The target is a reverse transcriptase zinc-binding domain-containing protein from Gymnopus androsaceus JB14.

Target sequence: MGKRQTSLIVQLRSGHISLNLHLHRIHKSDTPHCPHCSLQGRRIPESVKHFILECPAYNVERFWLRGKVGRDANSLKALLAKEKMMKALVAYVDRTKRLRNIFGDAPPN

Starting binder: QSLIRRIIAYGREVFREYPRDMLKNIREKAEAGDEEETREAISDFIRDFRNFGRAMAERIRNAAAAQ

Predicted complex (target, then binder):
Amino acid sequence: MGKRQTSLIVQLRSGHISLNLHLHRIHKSDTPHCPHCSLQGRRIPESVKHFILECPAYNVERFWLRGKVGRDANSLKALLAKEKMMKALVAYVDRTKRLRNIFGDAPPN
Amino acid sequence: QSLIRRIIAYGREVFREYPRDMLKNIREKAEAGDEEETREAISDFIRDFRNFGRAMAERIRNAAAAQ
Repeated sequence: MGKRQTSLIVQLRSGHISLNLHLHRIHKSDTPHCPHCSLQGRRIPESVKHFILECPAYNVERFWLRGKVGRDANSLKALLAKEKMMKALVAYVDRTKRLRNIFGDAPPN
Repeated sequence: QSLIRRIIAYGREVFREYPRDMLKNIREKAEAGDEEETREAISDFIRDFRNFGRAMAERIRNAAAAQ
């Protein structure tokens, strides 16, 4: 994996990544909550677990991810442990466009 | 409009890619004779496809509302 991809994986493992839960902890966001779920009236922290495994906003990208890696896509531990899985996870993150400004992918919708 | 067409095209690409890997997984479990694992893989696909469809519908709805 390249240096950009490795850096992303380290950030996902630690949770020190530009998602609202982390940003709120370091006083860079007024809310710890997932922006999509907030628009649906749900107050759910935007954790790494929520972003990768749960948030319905990314069910299209998660469908792709599950096709690539199977049931291991249900486990952050598995996704972050094996190189093949980590490459697919990086592609998932890129496809979501949630972290576009940090990692230089196409703009979000 | 152009945005809605791009959303639909993206969804088609995602769906086209998914069956290749899922069918391989289902076939492997079926060839191993594991009926419960095969049924579970099919059930996982149905759930995942339903969630995919709901997400696509929401994106199309949001794109239409923005125009």

The structures here are computed, so every effect on binding is a prediction rather than a measurement.

## Round 1: D21G/N25D

With D21G/N25D, both in the binder's first helix, predicted affinity rises. D21 only grazes target G67 beforehand, the glycine makes no lasting contact, and position 25 has no partner on the target in either form. The contacts do not explain the gain, and neither mutation can be credited alone. Both carry forward.

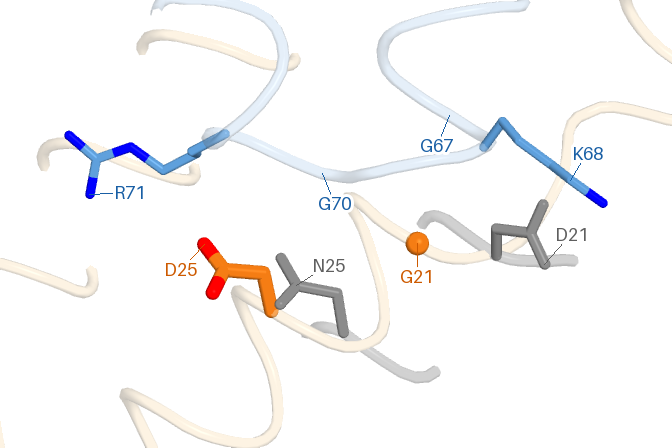
D21G/N25D near target G67, K68, G70 and R71, with old side chains in gray, new ones in orange and target residues in blue. Only one of the repeated predictions is pictured each time, with dashes for its possible hydrogen bonds; the text goes by what most predictions agree on, which may be fewer bonds.

## Round 2: G21D/F45R/F49I

G21D/F45R/F49I is predicted to stabilize the complex further and becomes the best design so far. The restored D21 now forms a salt bridge with target K68. On the second helix, F45 only brushes target F63, whereas R45 hydrogen-bonds to the backbone of target R66. The smaller I49 gives up most of the packing that F49 has against target F63.

Elsewhere, binder E13 pairs with target R95 and binder E17 with target K68, while binder D44 loses its salt bridge to target R66. The new polar contacts plausibly outweigh the losses, though the three mutations cannot be separated.

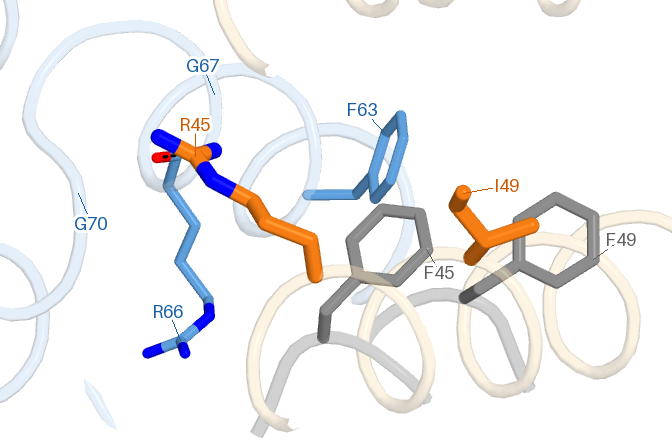
F45R and F49I with target F63, R66, G67 and G70.

## Round 3: Y18F/D25S/R45F

Predicted affinity falls sharply with Y18F/D25S/R45F, and the mutations are dropped. On the first helix, F18 still lies against target F63 and G67, as the tyrosine does, and position 25 remains out of contact. The clearest loss is at 45, where a phenylalanine side chain cannot donate a hydrogen bond to the backbone of target R66. That is a likely contributor, although removing the Y18 hydroxyl may also matter.

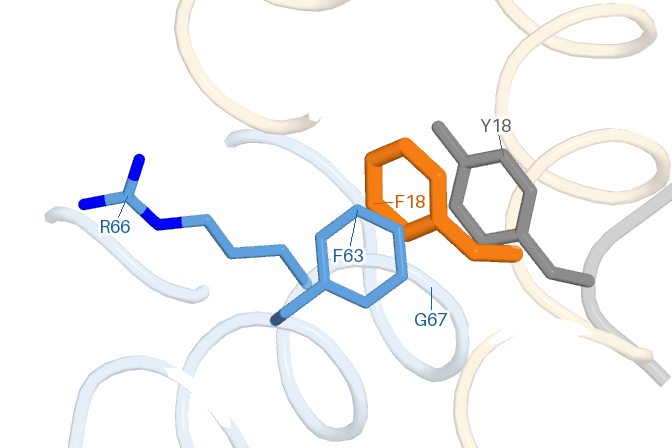
Y18F beside target F63, R66 and G67.

## Round 4: G53K

G53K, alone in the second helix, is predicted to destabilize the complex severely, so glycine stays. Neither residue has a steady partner on the target, yet the interface shifts: binder R45 loses its bond to the target R66 backbone and binder E13 its salt bridge with target R95, while binder E17 gains a hydrogen bond to target W64. Perhaps a long, charged side chain fits poorly here and disturbs how the helices sit together.

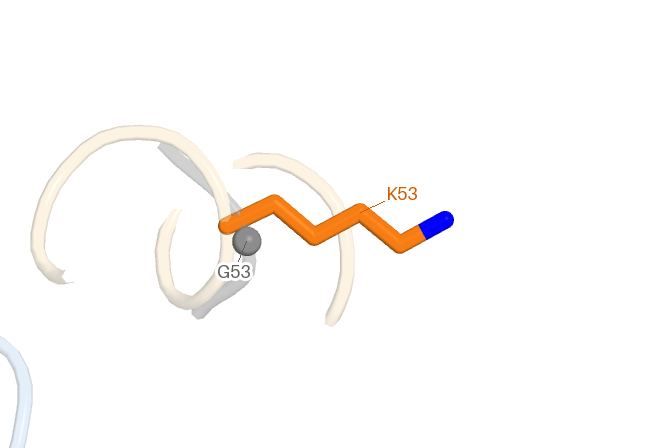
G53K, with no target residue near enough to be drawn.

## Round 5: D34E/R45F/R47S

D34E/R45F/R47S brings a large fall in predicted affinity and is set aside. Position 34, in the binder's loop, and position 47, in its second helix, make no persistent target contact before or after. F45 again forfeits the hydrogen bond to the target R66 backbone, and the first helix's salt bridges rearrange. Since R45F also appears in round 3 with different companions, it is the leading suspect.

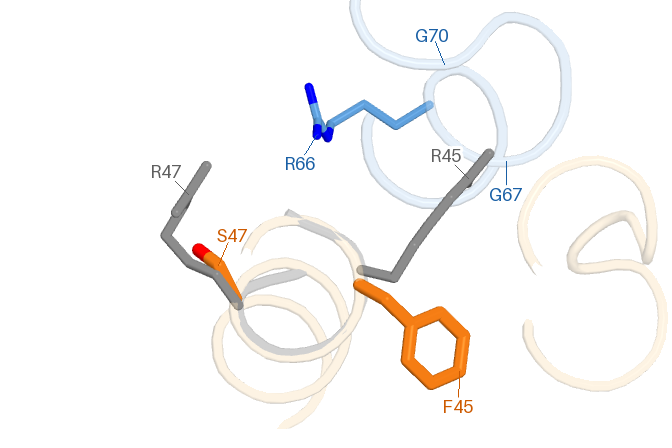
R45F and R47S with target R66, G67 and G70.

## Round 6: P19L

Predicted affinity rises with the single mutation P19L. Position 19 lies in the first helix and does not itself engage the target, but its neighbors change. Binder E17 gains a hydrogen bond to target W64 and takes over target R95 from binder E13, and D21 settles against target G67. Binder F52 meanwhile loses contact with target V60.

Proline restricts the backbone and lacks the amide hydrogen used in helical hydrogen bonding, so leucine may let this stretch present its side chains better. L19 joins the best design so far.

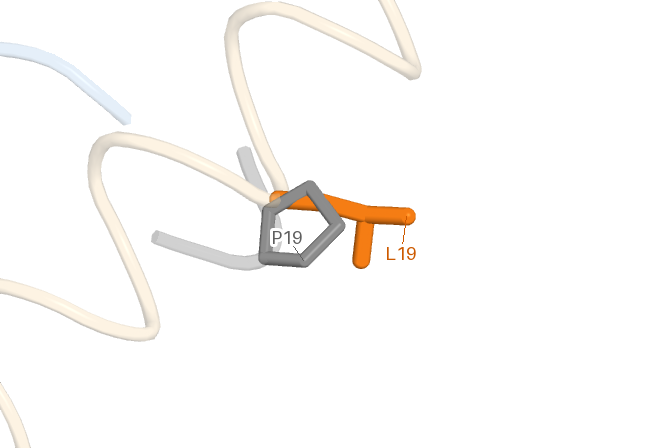
P19L, with no target residue within drawing range.

## Round 7: Y18M/R45F

Y18M/R45F is predicted to destabilize the complex strongly and is not kept. Y18 spans target F63 and G67, whereas methionine reaches only F63, and binder V14 and F15 lose their packing on that ring. F45 once more leaves the target R66 backbone without its hydrogen bond. Either change could be responsible, but the pattern suggests that tyrosine helps organize the surrounding hydrophobic cluster.

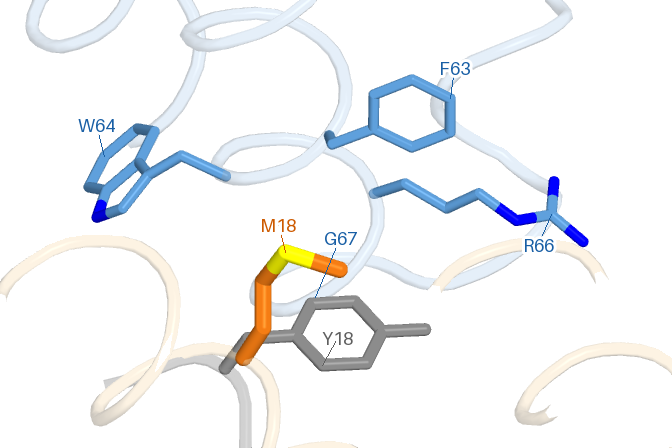
Y18M with target F63, W64, R66 and G67.

## Round 8: E40R

The charge reversal E40R leaves predicted affinity about the same, and the best design so far keeps its glutamate. This second-helix residue only skims target R71. Arginine packs against it, at the price of bringing like charges together. The added packing may offset the repulsion, or this peripheral position may simply matter little.

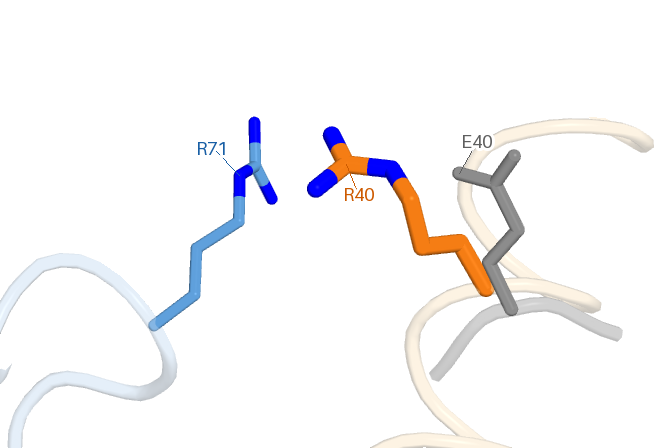
E40R next to target R71.

## Round 9: Y10Q/R45L/R59Q

With Y10Q/R45L/R59Q, predicted affinity falls steeply, and none of the mutations is retained. Y10, on the first helix, rests on target V60 and E61 and hydrogen-bonds to the latter; glutamine hardly reaches either. L45 cannot bond to the target R66 backbone, and binder E17 loses its polar links to target W64 and R95.

Late in the second helix, Q59 trades a salt bridge with target E61 for hydrogen bonds to that residue and to the backbone of target A57, N59 and V60. This richer local network apparently cannot make up for the losses.

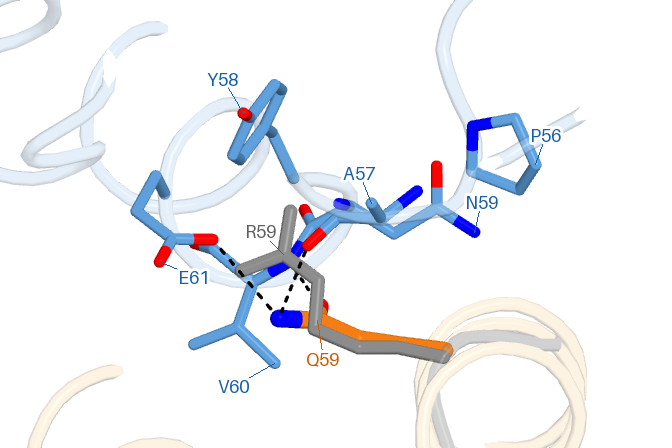
R59Q with target P56, A57, Y58, N59, V60 and E61, the old binder superimposed on the new pose.

## Round 10: Y18M/D21N/I49T

Y18M/D21N/I49T is predicted to destabilize the complex greatly and is discarded. M18 again misses target G67, and binder F15 again comes off target F63. Neutral N21 still touches target G67 but cannot form the salt bridge with K68, while T49 loses a marginal contact with target F63. R45 is unchanged here, so keeping that arginine is not sufficient.

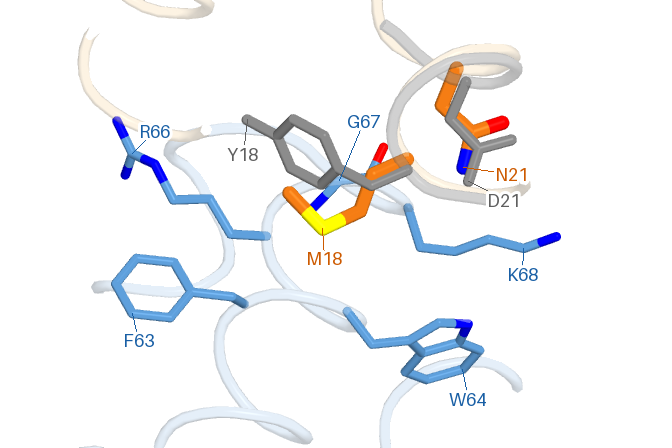
D21N and Y18M with target F63, W64, R66, G67 and K68.

## Round 11: E17L/R59V

Predicted affinity holds roughly steady with E17L/R59V, and the best design so far is unchanged. L17 keeps the packing on target W64 but loses the hydrogen bond to it, along with the salt bridges to target K68 and R95. V59 gives up the arginine's contacts with target A57, V60 and E61 altogether.

That is a lot to lose for so little effect. Exposed polar contacts compete with water and often bring little net benefit, and leucine against tryptophan may also compensate.

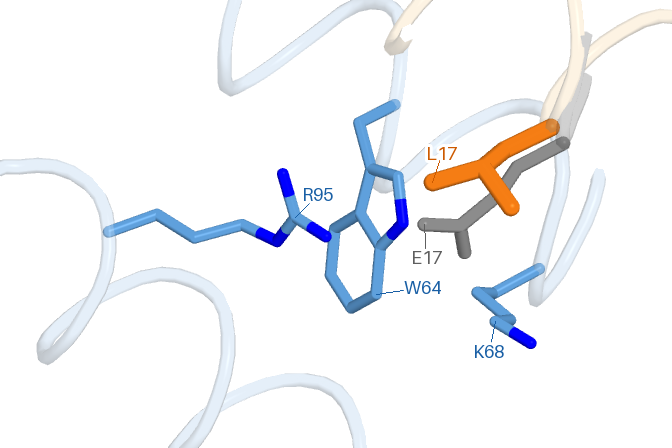
E17L with target W64, K68 and R95.

## Round 12: V14I/Y18M/A32K

V14I/Y18M/A32K, all in the first helix, makes predicted affinity fall a long way and is not adopted. V14 touches target V60, F63 and W64, but the larger isoleucine keeps only W64. M18 loses target G67, and position 32 stays clear of the target. Binder F15 and D48 also slip off target F63, and binder Y10 off target V60. Although some contacts form elsewhere, the central hydrophobic patch seems to fit less well.

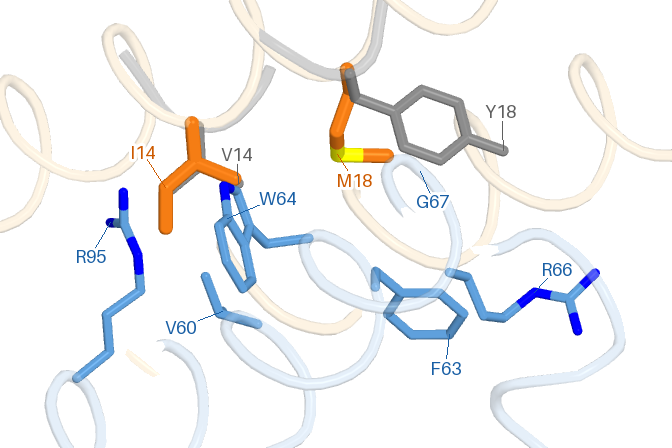
V14I and Y18M with target V60, F63, W64, R66, G67 and R95.

## Round 13: Y18W/F52L

Y18W/F52L is predicted to destabilize the complex markedly, so both original residues stay. W18 and the second helix's L52 each still contact target F63. Even so, tryptophan misses target G67, binder F15 leaves target F63, and binder R45 loses its bond to the target R66 backbone. An aromatic ring at 18 may need tyrosine's particular shape, though the smaller side chain at 52 could share the blame.

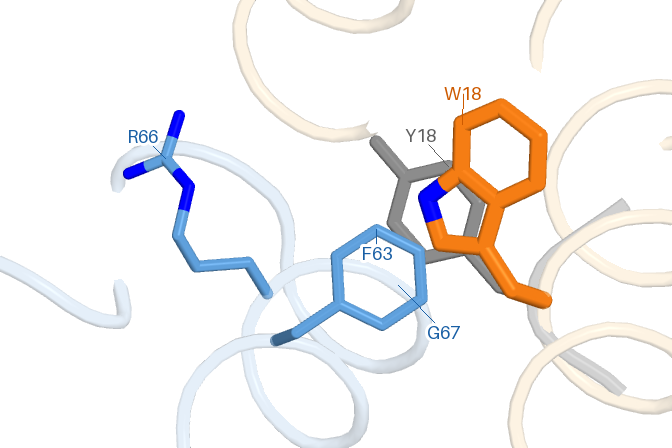
Y18W beside target F63, R66 and G67.

## Round 14: Y10K/E17D/D21V

A steep fall in predicted affinity follows Y10K/E17D/D21V, which is rejected. K10 abandons target V60 and E61 and puts a positive charge near target R95. The shorter D17 no longer holds any target residue, and V21 keeps target G67 but loses K68. Round 11 suggests that the polar contacts of E17 are dispensable, so likelier causes are its lost packing on target W64 and the changes at 10 and 21.

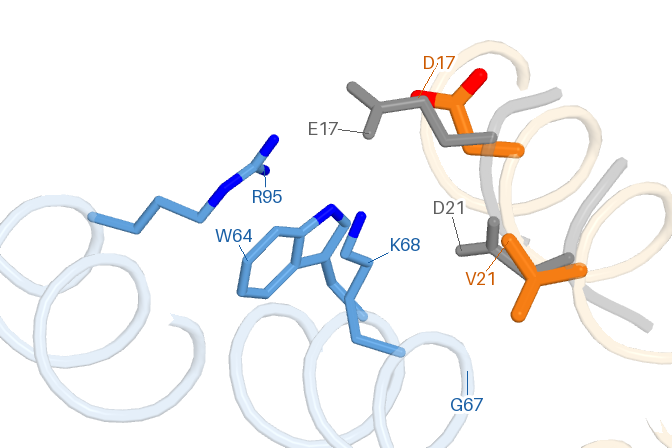
D21V and E17D with target W64, G67, K68 and R95.

## Round 15: Y18M/S43A/R45F

Predicted affinity falls heavily with Y18M/S43A/R45F, and nothing carries forward. Position 43, on the second helix, has no target partner as serine or alanine. The rest echoes round 7: M18 loses target G67, binder V14 and F15 lose target F63, and F45 makes no bond to the target R66 backbone. Alanine favors helices, but it brings no evident rescue.

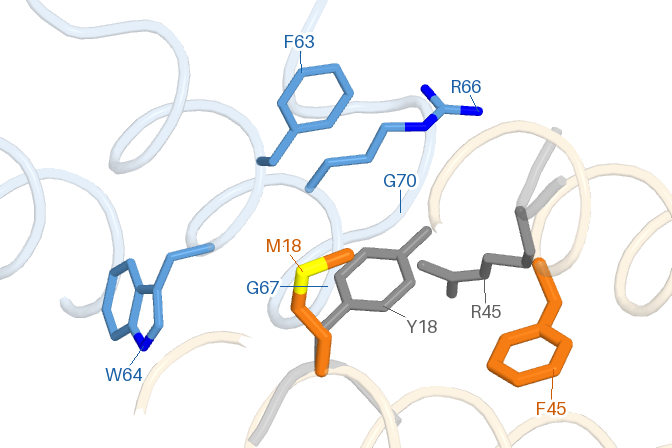
Y18M and R45F with target F63, W64, R66, G67 and G70.

## Round 16: A55S/M56F

A55S/M56F has little effect on predicted affinity and is not taken up. On the second helix, A55 rests against target N59 and M56 against target V60. Their replacements make only glancing contacts, while binder F52 picks up packing on target V60. That exchange may explain why this end of the interface tolerates the pair.

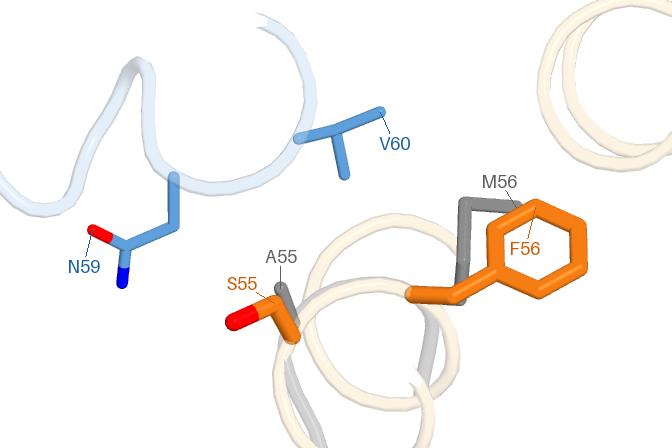
A55S/M56F with target N59 and V60.

## Round 17: Y10I/Y18L/D48V

Y10I/Y18L/D48V is predicted to destabilize the complex by a wide margin and is dropped. I10 loses target E61 and scarcely reaches V60, while L18 only brushes target F63 and G67. On the second helix, V48 preserves packing on target F63 and R66 but loses the salt bridge to the latter. Binder V14 and F15 also leave target F63. These aliphatic side chains seem unable to replace the tyrosines' broad rings and the aspartate's charge, despite new salt bridges elsewhere.

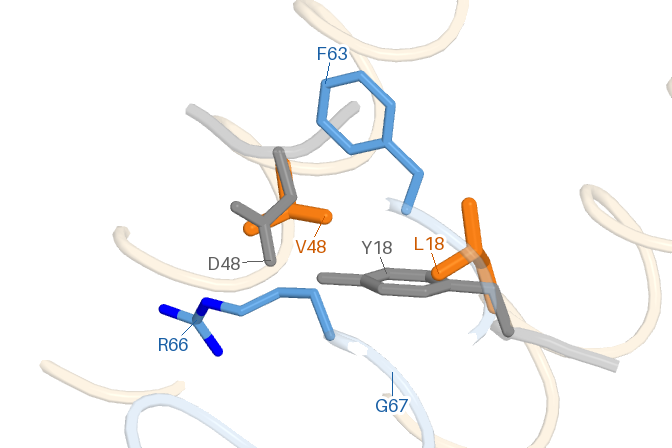
D48V and Y18L with target F63, R66 and G67.

## The best design and what the predictions favor

The best design overall comes from round 6: QSLIRRIIAYGREVFREYLRDMLKDIREKAEAGDEEETREAISDRIRDIRNFGRAMAERIRNAAAAQ

It differs from the start by P19L/N25D/F45R/F49I. Its predicted affinity is far higher, and its interface is modeled with confidence.

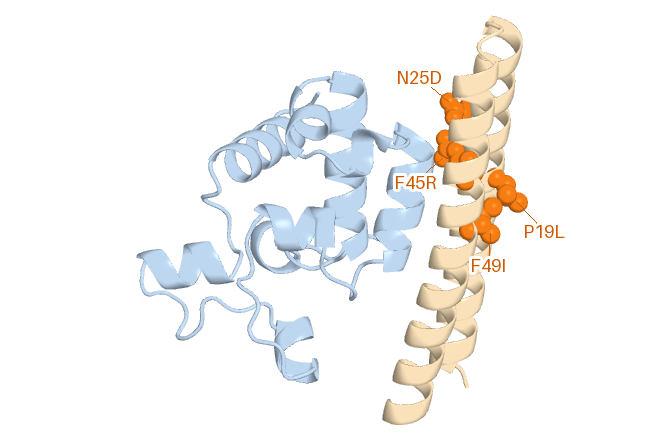
The whole final complex, with the target in pale blue, the binder in pale orange and side chains that differ from the start as orange spheres.

The predictions favor a binder that covers target V60, F63 and W64 with closely fitting nonpolar surface, supplied by binder Y10, V14, F15, Y18 and F52. Tyrosine appears to suit position 10, where it also hydrogen-bonds to target E61, and position 18, where it spans target F63 and G67. Around that patch, they favor R45 bonding to the target R66 backbone, D21 and D48 facing target K68 and R66 respectively, and a side chain at 17 long enough to reach target W64. These preferences are inferred from combined mutations. Single mutations support leucine over proline at 19 and glycine over lysine at 53, although neither position engages the target.

Binder positions 40, 55, 56 and 59 look more forgiving. The changes to avoid, by these predictions, are replacing Y10 or Y18, putting a hydrophobic residue at 45 or lysine at 53, and removing the negative charge at 21 or 48 while also disturbing the central packing.